The target is an EsaB/YukD family protein from Eubacteriales.

Target sequence, possibly one domain of the protein: MMIVKVIFAEMNHAYDFKVDETQKVKQVATEMAEMIAEKEHLNLSKDPGMFLLCQQNRQSVFLPESTLADNQVSYGDTLFLV

Starting nanobody, numbered sequentially along the chain: QVQLVETGGGLVQAGGSLRLSCATSGFLSRVLRAGWYRQAPGKERELVASIRIYGSTSYADSVKGRFTISRDNAKNTISLEMNSLKPDDTAVYYCNIITIQNPGRTNWGQGTQVTVSS

The two are predicted to dock like this:
Amino acid sequence: MMIVKVIFAEMNHAYDFKVDETQKVKQVATEMAEMIAEKEHLNLSKDPGMFLLCQQNRQSVFLPESTLADNQVSYGDTLFLV
Amino acid sequence: QVQLVETGGGLVQAGGSLRLSCATSGFLSRVLRAGWYRQAPGKERELVASIRIYGSTSYADSVKGRFTISRDNAKNTISLEMNSLKPDDTAVYYCNIITIQNPGRTNWGQGTQVTVSS
Repeated sequence: MMIVKVIFAEMNHAYDFKVDETQKVKQVATEMAEMIAEKEHLNLSKDPGMFLLCQQNRQSVFLPESTLADNQVSYGDTLFLV
Repeated sequence: QVQLVETGGGLVQAGGSLRLSCATSGFLSRVLRAGWYRQAPGKERELVASIRIYGSTSYADSVKGRFTISRDNAKNTISLEMNSLKPDDTAVYYCNIITIQNPGRTNWGQGTQVTVSS
């Protein structure tokens, strides 16, 4: 488990999440998006893989079938949910 | 650096429809997410709708079922189809994009005025 700061890019709001770094990115991103959408009163599409995680310095999105650990995410890193 | 131009605003009676368009200077295939926002006088800018690179969409509760966001990668445009318009939808509408190169940076256009009369 680790704590990361997640910026929901479309609203530029930041959230702290306690996440399992061994869980697949697609599952982590979906869970984050659902919690944020409930808080922000957004209606989200239910399509799989609709949210992506990335870091500003990487020039790429995390592969959905990878993990945060695979992407070498450190405690307290800032991620963008897009 | 991507430039954004919003068009399609105007004056419309309640119950009417408008289609907003956002032209971008960059290729939409490099855009992770695009969104429409609106701001009424004296209020904060709020998210209305967004669409992501793979086509998933999000809508504010206040516009659900009435507004549809879409993107046309060939024309480099992002559109907002607005139906069943209400006076409360009156605002300046802005588009915005997020790119892979600068995911934390936002670029705003000049906006387009939508006025819905009762």

All structures here are computer models, and every binding outcome is a prediction drawn from them, not a measurement.

## Round 1: G104E

The first mutation replaces a flexible glycine in the binder's CDR3 with glutamate. The starting design has no reliably modeled position on the target, so G104 has no contacts to report.

Predicted affinity falls, and the starting sequence remains the working design. The variant cannot be placed reliably either, so contacts offer no explanation.

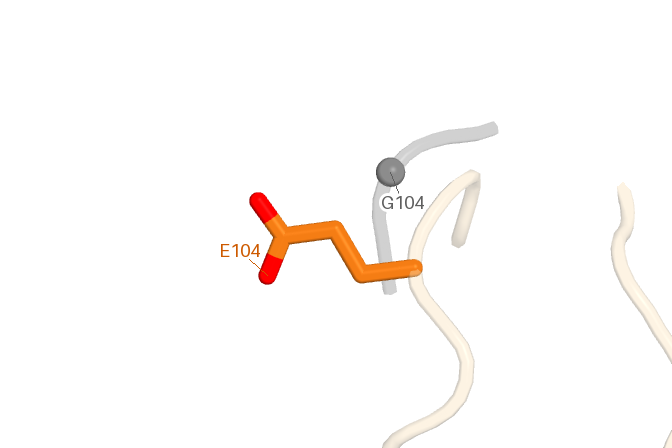
G104E, with the old binder laid onto the new pose; close-ups show old side chains in gray, new ones in orange and target residues in blue, though none is near enough to draw here. The close-ups each come from a single predicted structure, whose polar contacts are dashed; the discussion ignores those that don't recur across predictions.

## Round 2: Y54F

Y54F removes the hydroxyl from a CDR2 tyrosine and keeps its aromatic ring. The tyrosine's partners, if it has any, are unknown.

Predicted affinity is essentially unchanged, and the mutation is set aside. With the complex still uncertain, this says little about what the position needs.

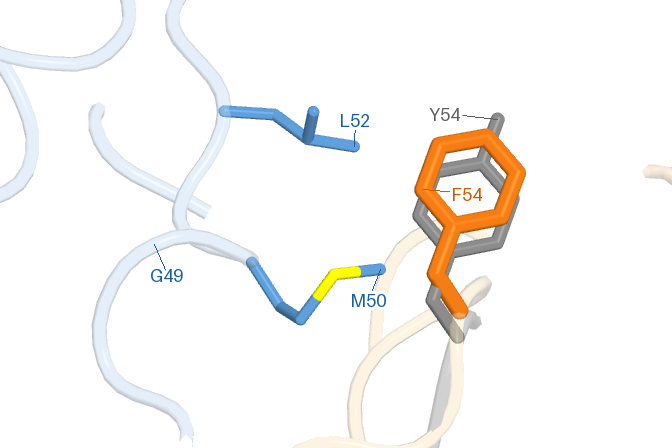
Y54F beside target residues G49, M50 and L52.

## Round 3: P103I

In CDR3, a proline with no assignable contacts becomes isoleucine.

The variant is predicted to bind more weakly, so P103 stays. Again no dependable pose emerges. Proline restricts the backbone in a way isoleucine cannot, so the loop's shape may matter here.

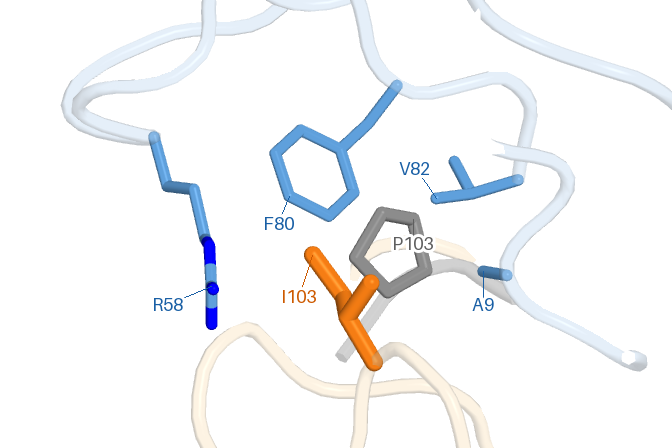
P103I near target A9, R58, F80 and V82, with the old binder laid onto the new pose.

## Round 4: S50R

S50R puts a long, positively charged side chain at the start of CDR2, in place of a small serine whose contacts are likewise unknown.

Predicted affinity rises, and S50R enters the working design. The model now settles on a binding position, with R50 forming a salt bridge to target E10. Arginine has both the reach and the charge to meet this acidic loop residue, and the pairing plausibly anchors the nanobody.

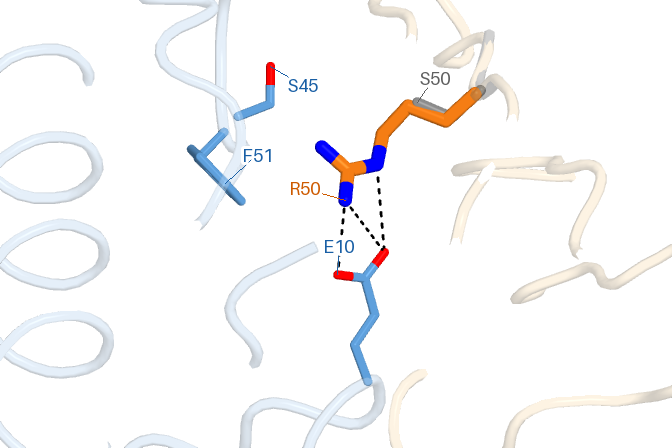
S50R with target E10, S45 and F51, the old binder laid onto the new pose.

## Round 5: T57E

This mutation adds a negative charge to CDR2, where T57 only grazes target D47.

The variant is predicted to bind about as tightly as before and is not kept. E57 makes no lasting contact with the target, although binder R50 and R52 each gain a salt bridge to target D47. Position 57 seems peripheral enough to tolerate an acid, and the added bridges bring no net predicted benefit.

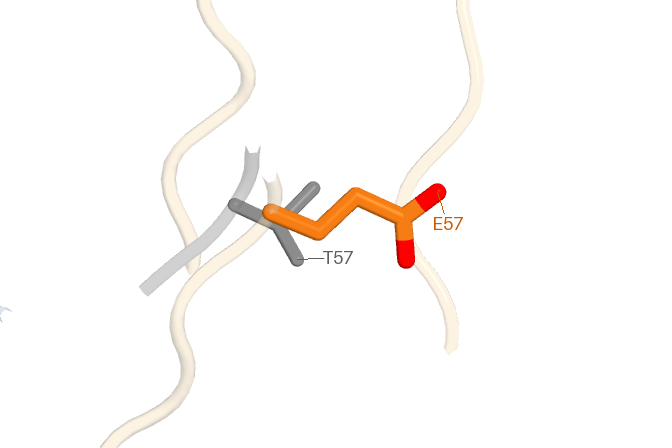
T57E, with no target residue near enough to draw.

## Round 6: P103W

P103W brings the largest side chain into CDR3. In the working design, P103 nestles against target C54, Q56 and F80.

Predicted affinity falls sharply, and the proline is retained. The variant loses its well-defined pose. Taken with the isoleucine result, this suggests that the site favors a compact ring, a constrained backbone, or both.

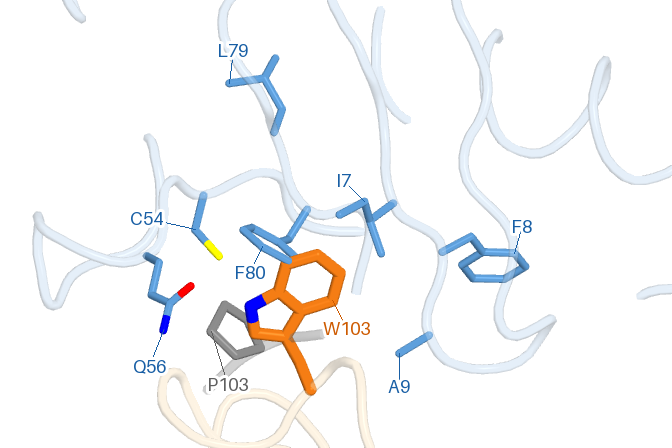
P103W among target I7, F8, A9, C54, Q56, L79 and F80, with the variant laid onto the earlier design's pose.

## Round 7: R33N

Binder R33, in CDR1, lies against target E10 and V82 and forms a salt bridge with E10. R33N makes it shorter and neutral.

Weaker binding is predicted, so the working design keeps R33. The variant cannot be placed with confidence. Asparagine can form hydrogen bonds, but it probably lacks the charge and length needed to stand in for arginine beside E10.

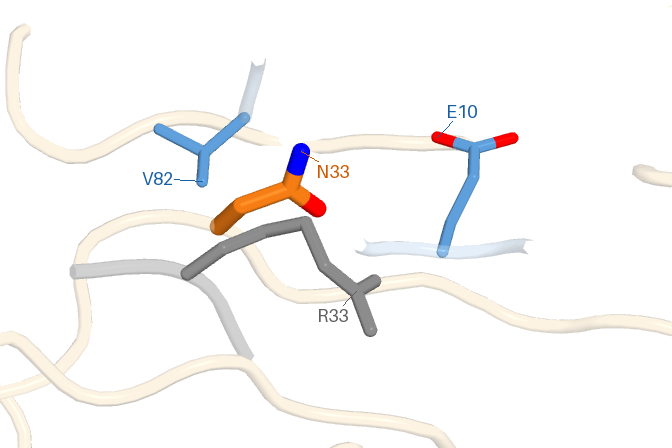
R33N with target E10 and V82.

## Round 8: L32I/R33Y

Two CDR1 residues change together. Binder L32 rests on target V82, while R33 touches V82 and pairs with target E10.

Predicted affinity drops steeply, and both mutations are discarded. No reliable complex remains. Tyrosine, like asparagine, cannot make the salt bridge, which may be part of the reason. Isoleucine branches closer to the backbone than leucine and could also fit less well, but the two effects cannot be separated.

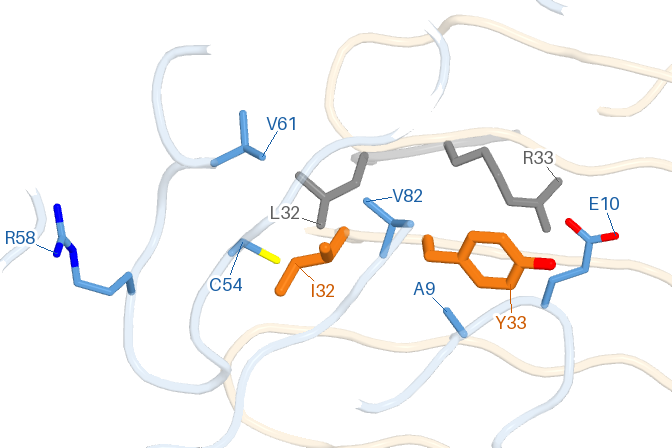
L32I/R33Y with target A9, E10, C54, R58, V61 and V82.

## Round 9: I100F

I100F exchanges a branched aliphatic side chain in CDR3 for an aromatic ring. The isoleucine sits against Q59 and S60 on a target strand.

This variant is predicted to bind more weakly, and I100 stays. Its pose is too uncertain to assign new contacts. Both residues are hydrophobic, so shape or size is the likelier issue.

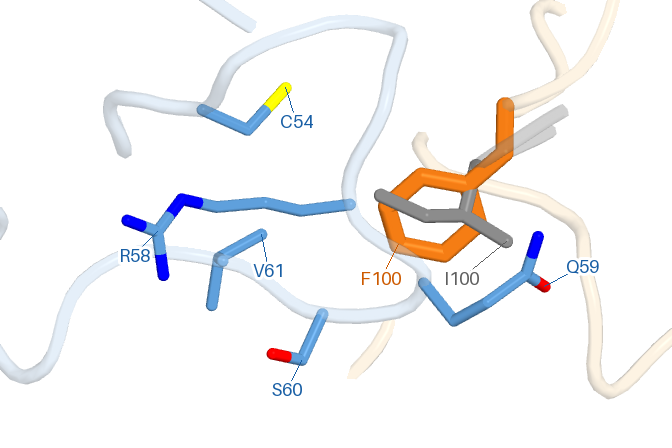
I100F with target C54, R58, Q59, S60 and V61.

## Round 10: R52Y/T57L

Both mutations lie in CDR2. Binder R52 runs along target M50, F51 and L52 and hydrogen-bonds to the backbone of M50 and V82. Binder T57 just brushes target D47.

Predicted affinity falls a long way, and neither mutation is carried forward. The model no longer finds a consistent placement. Losing R52 is the more plausible cause, since tyrosine cannot reproduce arginine's several hydrogen-bond donors, but neither mutation is tested alone.

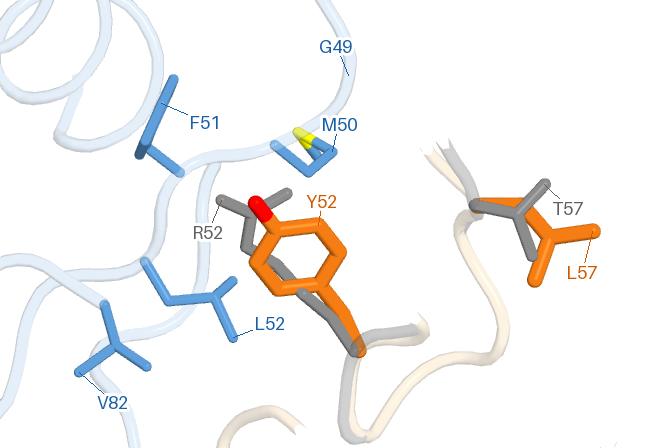
R52Y/T57L with target G49, M50, F51, L52 and V82, the variant laid onto the earlier design's pose.

## Round 11: S58N

Binder S58, in CDR2, touches target D47. S58N gives it a slightly larger polar side chain.

There is no appreciable change in predicted affinity, and the serine remains. N58 hydrogen-bonds to the backbone of D47. One modest contact seems to replace another, a reminder that a new hydrogen bond need not be a net gain.

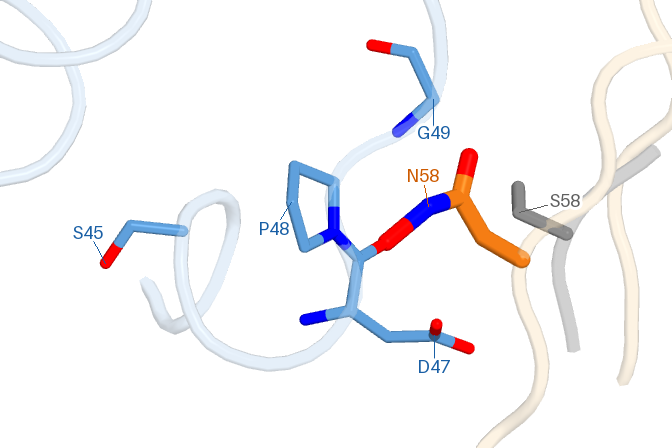
S58N beside target S45, D47, P48 and G49.

## Round 12: T106Q

Near the end of CDR3, T106 lies against target A9. T106Q substitutes a longer, more flexible polar residue.

Predicted affinity rises sharply, and T106Q joins S50R in the working design. Q106 itself makes only glancing contact with target A9 and E10. Elsewhere, binder R30 gains a hydrogen bond to target Q59, and binder Y54 settles against target L52 and L63. Binder R33 loses its close packing with E10 but keeps the salt bridge. Glutamine's own contacts hardly explain so large a gain, which may come from a better seating of the whole nanobody.

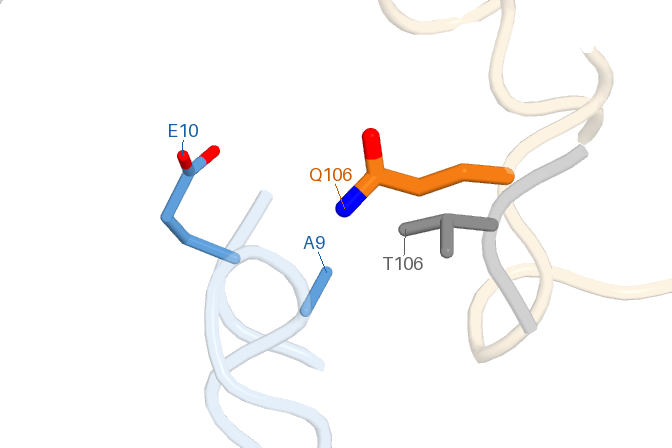
T106Q with target A9 and E10.

## Round 13: Y54F/T57H

Y54F returns, this time paired with T57H. Binder Y54 now covers a hydrophobic patch made of target L52, V61, L63 and P64, while T57 has no persistent partner.

The pair is predicted to bind more tightly, and both mutations enter the working design. F54 covers the same four residues, H57 makes no lasting contact, and binder L32 gains a contact with target C54. Dropping a hydroxyl could suit such a nonpolar patch. However, Y54F alone was neutral in the starting design, so the gain may depend on the present pose or on T57H, and neither mutation can take sole credit.

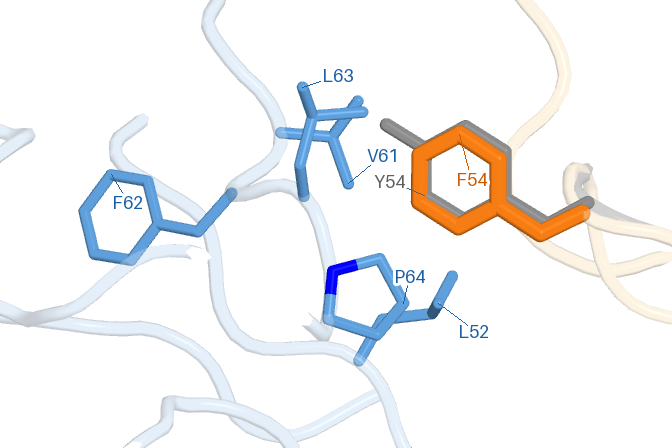
Y54F with target L52, V61, F62, L63 and P64.

## Round 14: I100E/Q106H

These mutations alter two parts of CDR3. In the current model, binder I100 contacts target C54, Q59 and S60, and Q106 hydrogen-bonds to the backbone of target E10.

Much weaker binding is predicted, and the working design is unchanged. E100 still touches S60 and hydrogen-bonds to the backbone of target V61, but it leaves C54 and Q59. H106 bonds to the backbone of target A9 instead of E10, and binder Y37 gains a hydrogen bond to E10. Meanwhile binder L32 loses target C54, and the backbone of binder Q101 loses its hydrogen bond to target Q56. The new polar contacts apparently fail to make up for the disturbed fit around C54, though either mutation could contribute.

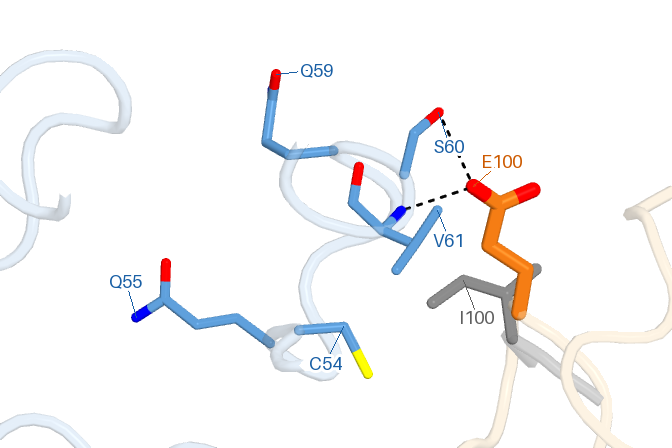
I100E with target C54, Q55, Q59, S60 and V61.

## Round 15: S58Y/I100M

S58Y enlarges a CDR2 residue that now hydrogen-bonds to target D47. I100M removes the branching from the CDR3 side chain that meets target C54, Q59 and S60.

Predicted affinity falls, so both are left behind. Y58 spreads over target K46, D47 and P48, trading the bond to D47 for one to the backbone of K46. M100 touches target Q59 and V61 but no longer C54 or S60. Tyrosine's share in the loss is unknown. Still, every variant lacking I100 has fared worse, consistent with a preference for isoleucine's compact, branched shape.

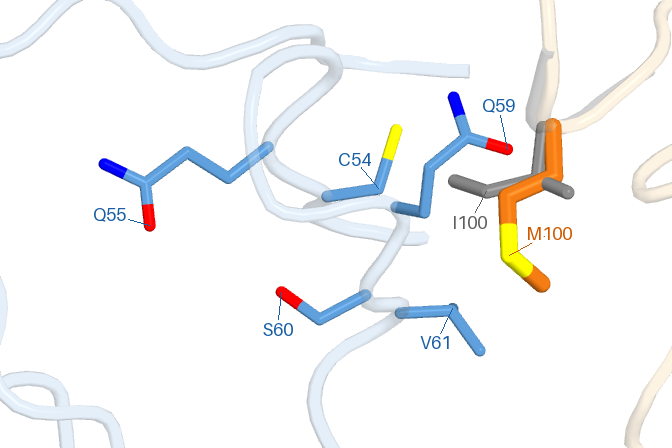
I100M with target C54, Q55, Q59, S60 and V61.

## Round 16: P103E

P103E places a flexible, charged residue where the CDR3 proline meets target C54, Q56 and F80.

The variant is predicted to bind far more weakly and is dropped. E103 keeps only the contact with Q56, and the backbone hydrogen bond from binder Q101 to Q56 disappears. Glutamate is a poor match for nonpolar C54 and F80, but hydrophobic replacements also fared worse. Proline therefore probably both fits this spot and holds the loop in shape.

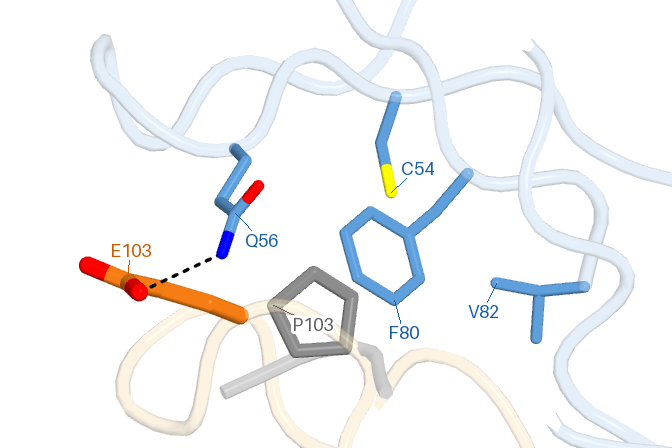
P103E with target C54, Q56, F80 and V82.

## What the predictions favor

The best design is the working design from round 13, carrying S50R/Y54F/T57H/T106Q. It has a confidently modeled interface and is predicted to bind far more tightly than the starting nanobody.

Final sequence: QVQLVETGGGLVQAGGSLRLSCATSGFLSRVLRAGWYRQAPGKERELVARIRIFGSHSYADSVKGRFTISRDNAKNTISLEMNSLKPDDTAVYYCNIITIQNPGRQNWGQGTQVTVSS

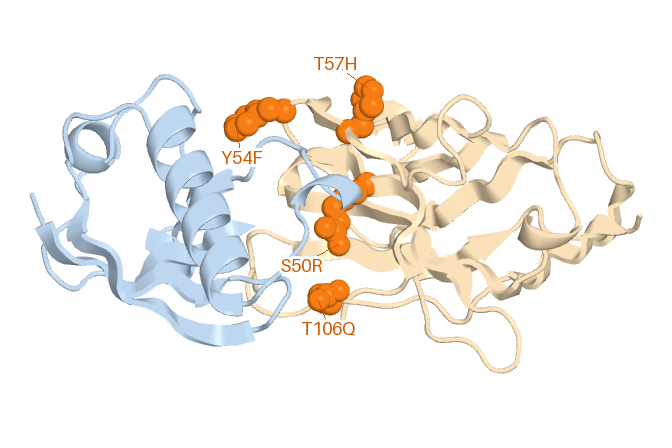
The whole final complex, with the target in pale blue, the binder in pale orange and the side chains that differ from the start as orange spheres.

The predictions favor long, positive side chains facing the target's acidic loop residues. Binder R33 pairs with target E10, R52 with target D47, and R50 with both. R52 also lies along target F51 and L52 and bonds to the backbone of V82.

The target's nonpolar surface calls for closely fitted hydrophobic residues. An aromatic ring at binder position 54 covers target L52, V61, L63 and P64. Binder L32, I100 and P103 gather around target C54, with L32 also reaching V61 and V82 and P103 reaching F80. Isoleucine at 100 and proline at 103 are preferred over every alternative tried.

Among the binder's neutral polar positions, glutamine is favored at 106, beside the backbone of target E10, and serine or asparagine serves at 58, beside target D47. Position 57 makes little direct contact.

The models argue against removing the interface arginines, adding bulk or negative charge at 100 or 103, and disturbing the CDR3 backbone where it bonds to target Q56.